# Substitutions in a nanobody modelled against a Saccharibacteria thioredoxin

The starting design was a nanobody (VHH) modelled with its CDR3 lying along a β-strand of thioredoxin from a Candidatus Saccharibacteria bacterium.

Target sequence: MKLVILYRPLSEHGSKTEEFMREYRRIYPESKIEVIEIDTREGMAMASLYDVVQYPAILALRTDGSVADIWQGDNFPLMQEVLATTRT

Starting nanobody: QVQLVETGGGLVQAGGSLRLSCAASGRTSGIETMAWFRQAPGTEREFVALIKKDGGTEYADSVKGRFVISRDNDKNMAYLQMNSLKSEDTAIYYCGAANLILTSVSNPGLFIDYWGQGTQVTVSS

Predicted structure:
């Protein structure tokens, strides 16, 4: 299971996204987390592939690339919600 | 804890080559990204190159085509082959490592978890 975080730095929610990543990594240091800036070729390709239309976004992806869960928009999930998805 | 130790710095003539090495020790299993940064006197530390565990690489525009980053995941080593060196490449070179996978990130330094002490590279004309 991998988390992919799509965000825009220096945006309204960029700092909160960075804080979320920092805290999640501190608590769950073995988690695989990929960070991608949305305003890049790679970020736009990822958003198109998984139909992400709001930012920031957190995608929980299985090893085959299928989606376990998606959180997108202004309301960040609780870390316990994200962890519960990665443990299943 | 992860410790990073850089080697391979030194004095080299313009147009020459150097190879830097970075050895990671400690709890290295969580390291996804290894990177090189550099800092010249009076400037901020700048990104040079990064390499992900899967082999994906990214370079600063100023070094593309001249520098090659590589890694040996089994030995927890990263390398920076620096070719066609210029006086502008003179700096302290720092190895960095991150537990995050960094893809197309404009400021990779924000996400570096561990830093080495640096190794001096001096390019003379």
């Amino acid at each position: 299971m991998k988390l992919v975080i799509l965000y825009r730095p220096l945006s309204e929610h960029g700092s909160k996204t960075e804080e979320f990543m920092r805290e999640y990594r501190r608590i769950y240091p073995e988690s695989k987390i990929e960070v991608i800036e949305i305003d890049t070729r790679e970020g736009m390709a990822m958003a198109s592939l998984y139909d992400v239309v709001q930012y920031p976004a957190i995608l929980a992806l299985r090893t085959d690339g299928s989606v376990a869960d998606i959180w997108q928009g202004d309301n960040f999930p609780l870390m316990q919600e994200v962890l519960a998805t990665t443990r299943t | 804890q992860v410790q990073l130790v850089e080697t391979g710095g030194g004095l080299v003539q313009a147009g020459g080559s150097l190879r830097l090495s970075c050895a990671a020790s400690g709890r290295t299993s969580g390291i996804e990204t290894m990177a090189w940064f550099r800092q010249a006197p009076g400037t901020e530390r700048e990104f040079v190159a990064l390499i992900k565990k899967d082999g994906g690489t990214e370079y600063a525009d100023s070094v593309k085509g001249r520098f090659v980053i590589s890694r040996d995941n089994d030995k927890n080593m990263a390398y920076l082959q620096m070719n066609s060196l210029k006086s502008e490449d003179t700096a302290i070179y720092y190895c960095g490592a991150a537990n995050l996978i960094l893809t197309s990130v404009s400021n990779p330094g924000l996400f570096i978890d561990y830093w080495g002490q640096g190794t001096q590279v001096t390019v003379s004309s």

Numbering is sequential along each chain, and residues belong to the nanobody unless assigned to the target. I101 and T103 paired with the target backbone at I33 and V35, while S104 and S106 hydrogen-bonded to target E42 and E37. N99, L100, F111 and D113 reached an adjacent helix bearing target E18, M21 and R25.

Every structure and outcome here comes from computational prediction, and none was measured in an assay. Each step was built on, and compared with, the best design up to that point, termed the template.

## Step 1: S29Y

S29, in CDR1, only grazed target E30. Its replacement with tyrosine was predicted to be neutral, and the template was retained. The ring rested against target E30, but this peripheral contact apparently added little.

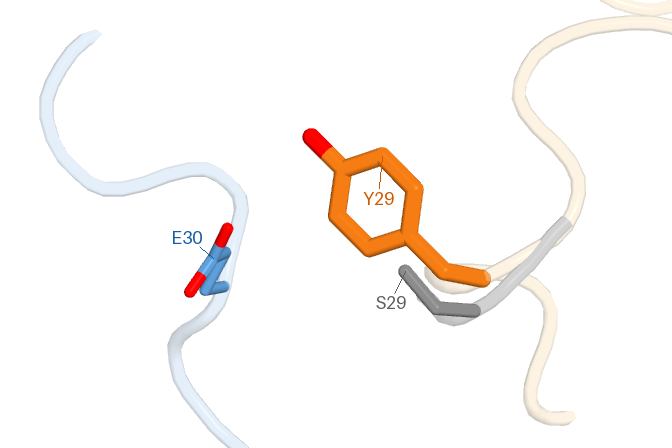
S29Y near target E30, with the old side chain in gray, the new one in orange and target residues in blue. Throughout, dashed lines are the polar contacts of just the one model drawn; some don't hold up in repeat predictions, and the text doesn't count them.

## Step 2: E58R/N99E/L110R

E58, in CDR2, had no persistent target contact. In CDR3, N99 lay against target R25 and L110 brushed target E18. Predicted affinity was higher, and this design became the template.

E99 formed a salt bridge with target R25 and R110 with target E18, whereas R58 stayed clear. S104 gained backbone hydrogen bonds to target V35 and E37, and F111 loosened from the helix. Charge complementarity and longer strand pairing are plausible causes, but no single substitution can be credited.

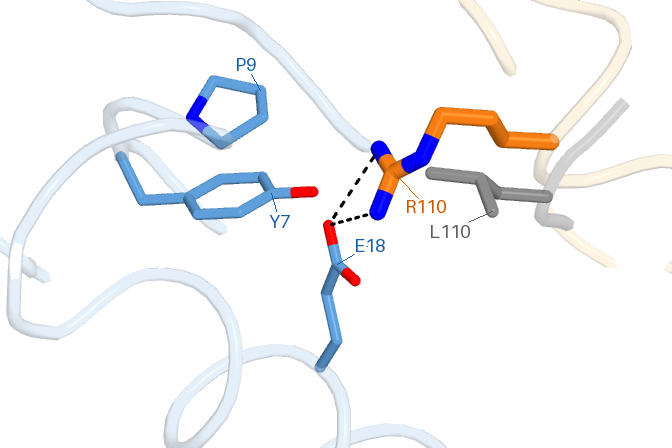
L110R with target Y7, P9 and E18.

## Step 3: I101V/T103I/V105P

I101 and T103 paired with the target strand and lay against target E34, to which T103 also hydrogen-bonded; V105 contacted target V35. The combination was predicted to be strongly deleterious and was discarded.

No reliable complex was obtained, so any explanation is tentative. Isoleucine lacks the threonine hydroxyl, and proline may have distorted the loop beside the paired segment.

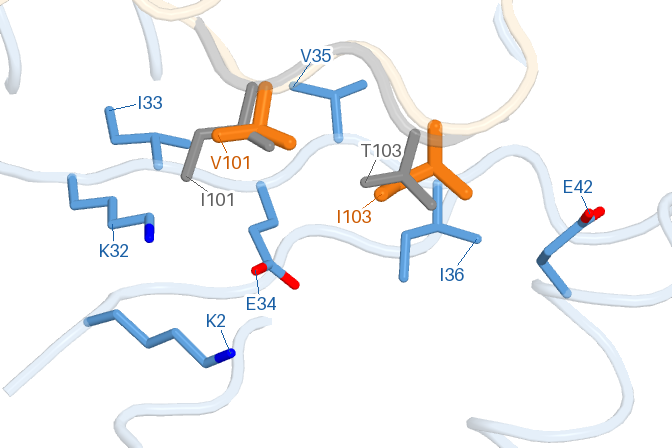
I101V/T103I with target K2, K32 to I36, and E42.

## Step 4: L100I/S106G/D113Q

L100 contacted target R25, I33 and V35, S106 hydrogen-bonded to target E37, and D113 formed a salt bridge with target R25. The variant had lower predicted affinity, leaving the template in place.

I100 no longer reached target R25, Q113 made no lasting contact, and G106 kept only its backbone bond. S104 also lost its pairing with target V35. A weaker hold on target R25 may have contributed, although the effects were not separated.

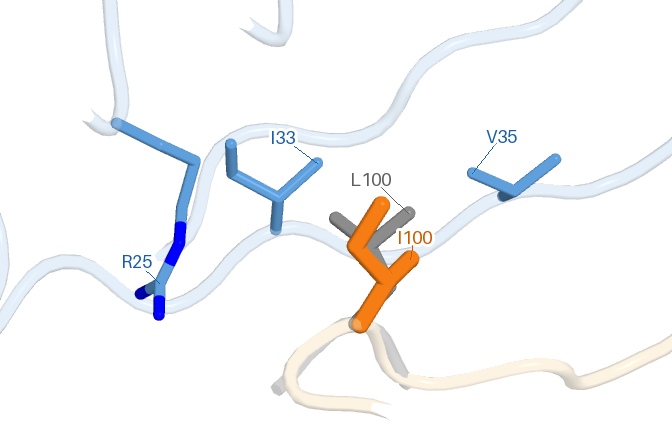
L100I with target R25, I33 and V35.

## Step 5: T103A/S104P/F111M

T103 and S104 paired with the target backbone and together hydrogen-bonded to target E34, T40 and E42. F111 lightly touched target Y7, E18 and M21. Predicted affinity was far lower, and the substitutions were dropped.

The nanobody could not be placed with confidence. Both hydroxyls had been removed, and proline has no amide hydrogen to donate, so disrupted hydrogen bonding is a likely cause.

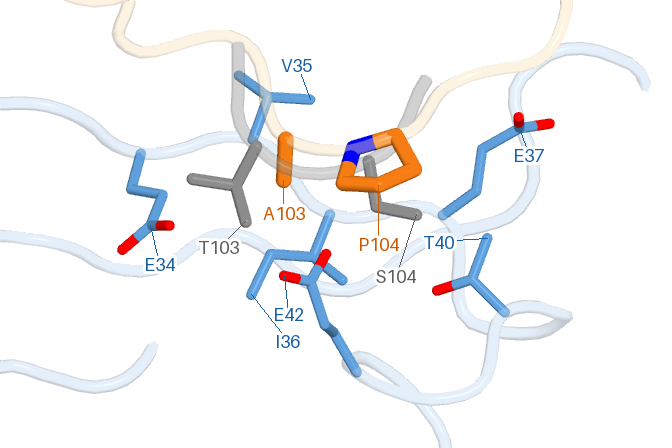
T103A/S104P with target E34 to E37, T40 and E42.

## Step 6: I101K/V105Y/S106R

I101 lay against target I33 and E34, V105 against target V35, and S106 hydrogen-bonded to target E37. This set was predicted to be highly deleterious and was not kept.

The binding geometry was uncertain. Although the nearby glutamates might seem to invite positive charge, these longer or bulkier side chains may not have fitted along the strand.

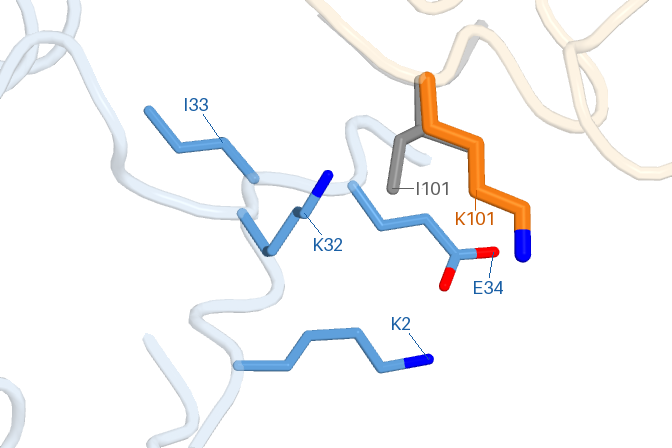
I101K with target K2, K32, I33 and E34.

## Step 7: L100Y/L102G/S104H

L100 and L102 both contacted target V35, with L100 extending to target R25 and I33. S104 hydrogen-bonded to target T40 and E42. Predicted affinity fell sharply, so the template stood.

No dependable binding mode emerged. Glycine may have loosened the strand while removing a nonpolar contact, and histidine may have crowded the space occupied by serine.

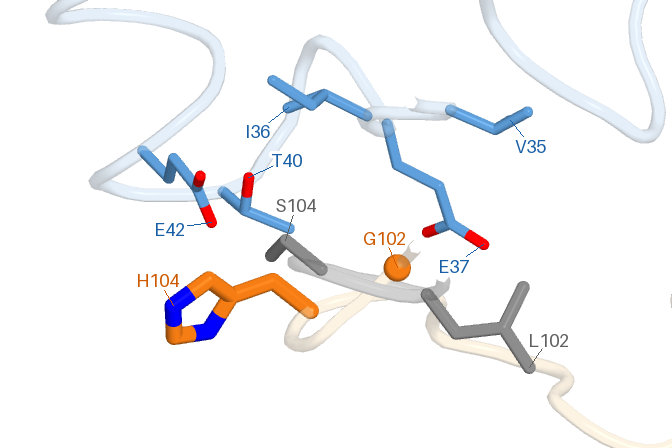
L102G/S104H with target V35, I36, E37, T40 and E42.

## Step 8: S106F

S106 hydrogen-bonded to target E37 through both backbone and side chain. Phenylalanine was predicted to be beneficial and was carried forward.

F106 kept the backbone bond and spread across target E37, D39 and T40. V105 gained contact with target E37 and F111 with target V35, which L102 released. The broader contact surface probably outweighed the lost hydroxyl in this background.

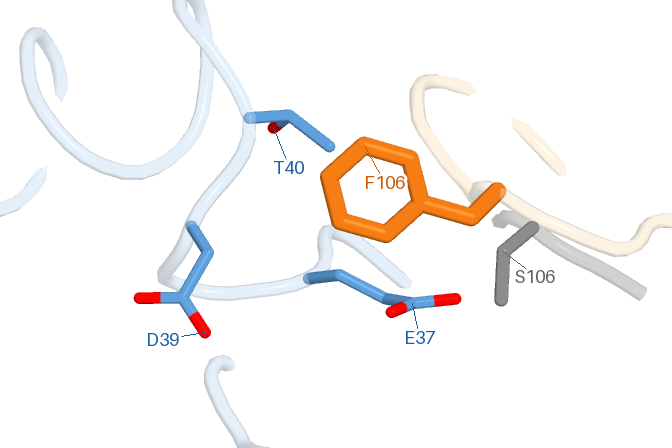
S106F with target E37, D39 and T40.

## Step 9: F106K

F106 covered target E37, D39 and T40. With lysine, predicted affinity was lower, and phenylalanine was retained.

K106 touched the same residues and added a hydrogen bond to the target D39 backbone, but formed no salt bridge. The contacts alone do not explain the decline; ordering and desolvating a flexible, charged chain may have been costly.

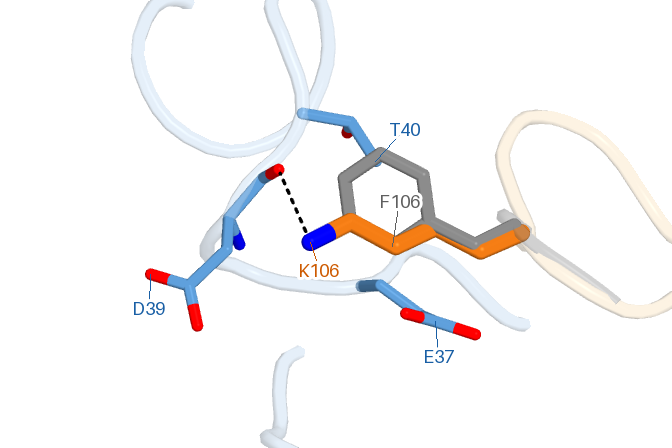
F106K with target E37, D39 and T40.

## Step 10: L100W

L100 sat between target R25 on the helix and target I33 and V35 on the strand. Tryptophan left predicted affinity essentially unchanged and was not adopted at this step.

W100 reached further, to target M21 and R22, and L102 and F111 regained contacts with target V35 and M21, respectively. However, the salt bridge from E99 to target R25 disappeared, possibly offsetting the extra packing.

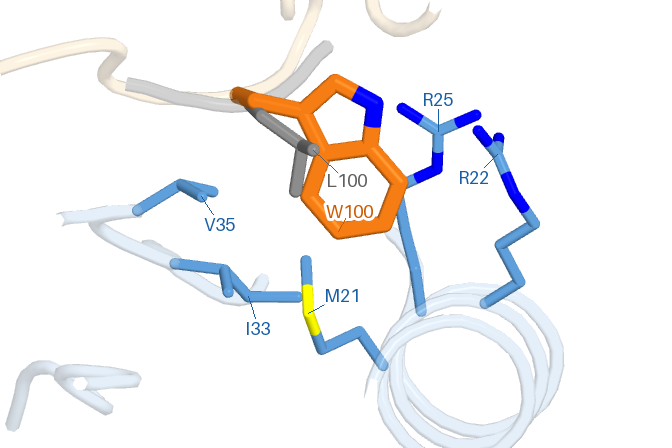
L100W with target M21, R22, R25, I33 and V35.

## Step 11: I101S/V105L/R110H

I101 contacted target I33 and E34, V105 contacted target V35 and E37, and R110 formed a salt bridge with target E18. The predicted effect was strongly deleterious, and the template was unchanged.

S101 preserved the backbone pairing but lost packing with target I33, while L105 and the S104 backbone both left target V35. H110 hydrogen-bonded to target E18, and K52 gained a salt bridge to target E34. These polar contacts apparently could not compensate for a poorer fit along the strand.

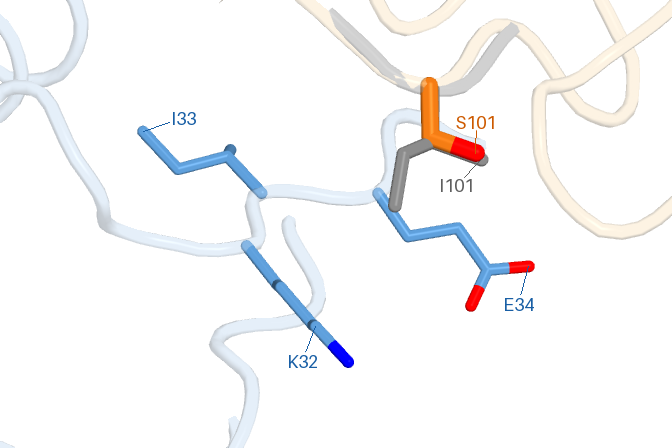
I101S with target K32, I33 and E34.

## Step 12: G30S/L100W/F106S

G30, in CDR1, made no stable target contact. L100 touched target R25, I33 and V35, and F106 covered target E37, D39 and T40. Together, the substitutions gave higher predicted affinity and defined the new template.

W100 again extended to target M21 and R22, this time with the E99 salt bridge intact. S106 recovered its side-chain bond to target E37, and S30 remained off the interface. Because L100W alone had been predicted neutral and serine had earlier trailed phenylalanine at 106, the gain may reflect the combination or an indirect effect of S30.

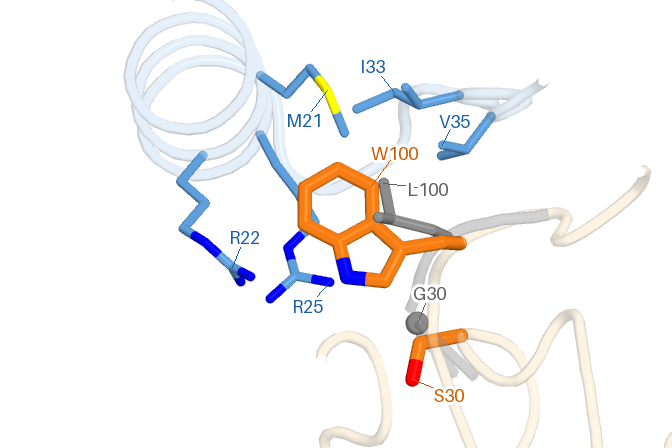
G30S/L100W with target M21, R22, R25, I33 and V35.

## Step 13: R110Y

R110 formed a salt bridge with target E18. Tyrosine was predicted to be neutral, so arginine stayed.

Y110 lay against target E18 and hydrogen-bonded to it, while S104 lost its bond to target E42. A positive charge at 110 thus appeared dispensable.

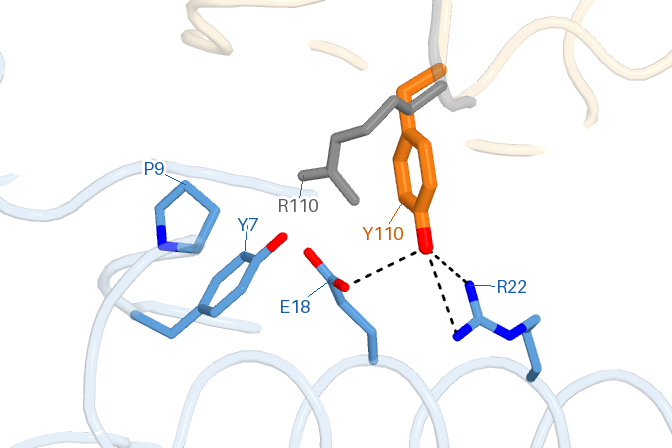
R110Y with target Y7, P9, E18 and R22.

## Step 14: T103P/S104L/F111L

T103 and S104 provided backbone pairing and hydrogen bonds to target E34, T40 and E42, and F111 contacted target V35. Predicted affinity was much lower, and the variant was set aside.

P103 retained only packing with target E34. L104 kept its packing and its backbone bond to target E37, but neither residue still paired with target V35 or made side-chain hydrogen bonds. L111 merely skimmed the surface. Loss of the hydrogen-bond network probably dominated.

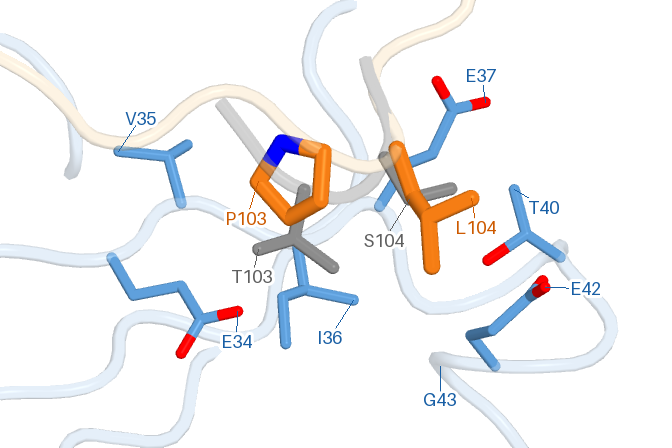
T103P/S104L with target E34 to E37, T40, E42 and G43.

## Step 15: R110E

This substitution reversed the charge of R110, the salt-bridge partner of target E18. Predicted affinity hardly changed, and the template was kept.

E110 sat close to the like-charged target E18. F111 gained contact with target M21, while S104 lost its packing with target I36 and its bond to target E42. As with tyrosine, the result suggested that the salt bridge contributed little, perhaps because solvent screened it.

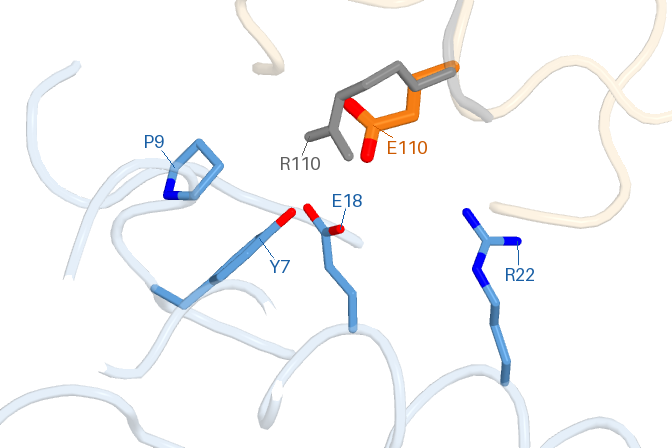
R110E with target Y7, P9, E18 and R22.

## Step 16: W100Q/V105F/R110N

W100 spanned target M21, R22, R25, I33 and V35. V105 contacted target V35, and R110 paired with target E18. The combination was predicted to be severely deleterious and was rejected.

The modelling did not settle on a credible complex. Since position 110 had tolerated very different residues, loss of the large ring at 100 or crowding at 105 seemed the likelier cause.

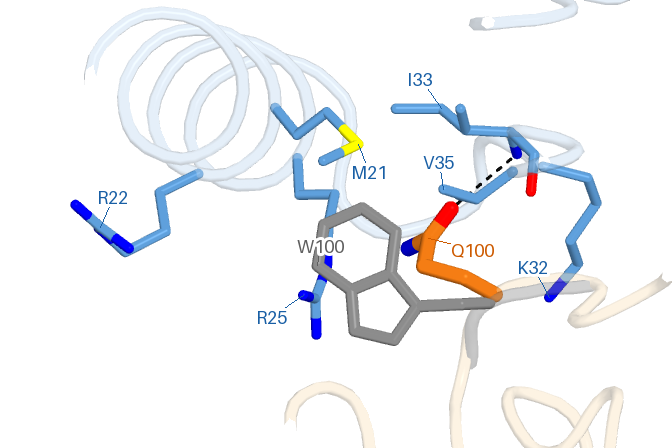
W100Q with target M21, R22, R25, K32, I33 and V35.

## Final design

The best design came from step 12 and carried G30S/E58R/N99E/L100W/L110R. Its interface was modelled with confidence, and its predicted affinity was far higher than at the start.

Final nanobody: QVQLVETGGGLVQAGGSLRLSCAASGRTSSIETMAWFRQAPGTEREFVALIKKDGGTRYADSVKGRFVISRDNDKNMAYLQMNSLKSEDTAIYYCGAAEWILTSVSNPGRFIDYWGQGTQVTVSS

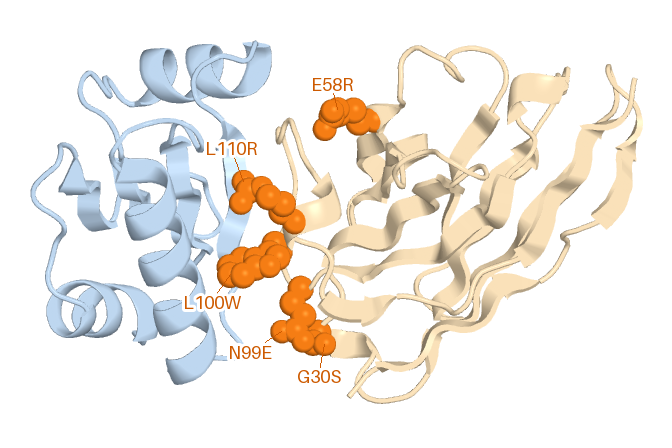
The final complex, with the target in pale blue, the nanobody in pale orange and side chains differing from the start as orange spheres.

## What the predictions favored

The predictions favored a CDR3 paired with the target strand from I33 to E37 through the backbones of I101, T103, S104 and S106. Small hydroxyl-bearing residues at 103 and 104 suited target E34, T40 and E42, while I101, L102 and V105 supplied aliphatic packing. Every variant altering positions 101 to 105 had far lower predicted affinity, although each carried several substitutions. Proline, glycine, added bulk and lost hydroxyls in this segment therefore appeared best avoided.

Beside the strand, the predictions favored leucine or tryptophan at 100, between target helix and strand, with acidic residues at 99 and 113 facing target R25. Position 106 accommodated serine or phenylalanine, depending on background, and lysine was less favorable than phenylalanine. Position 110 tolerated either charge or tyrosine, and a tyrosine at 29 brought no predicted benefit.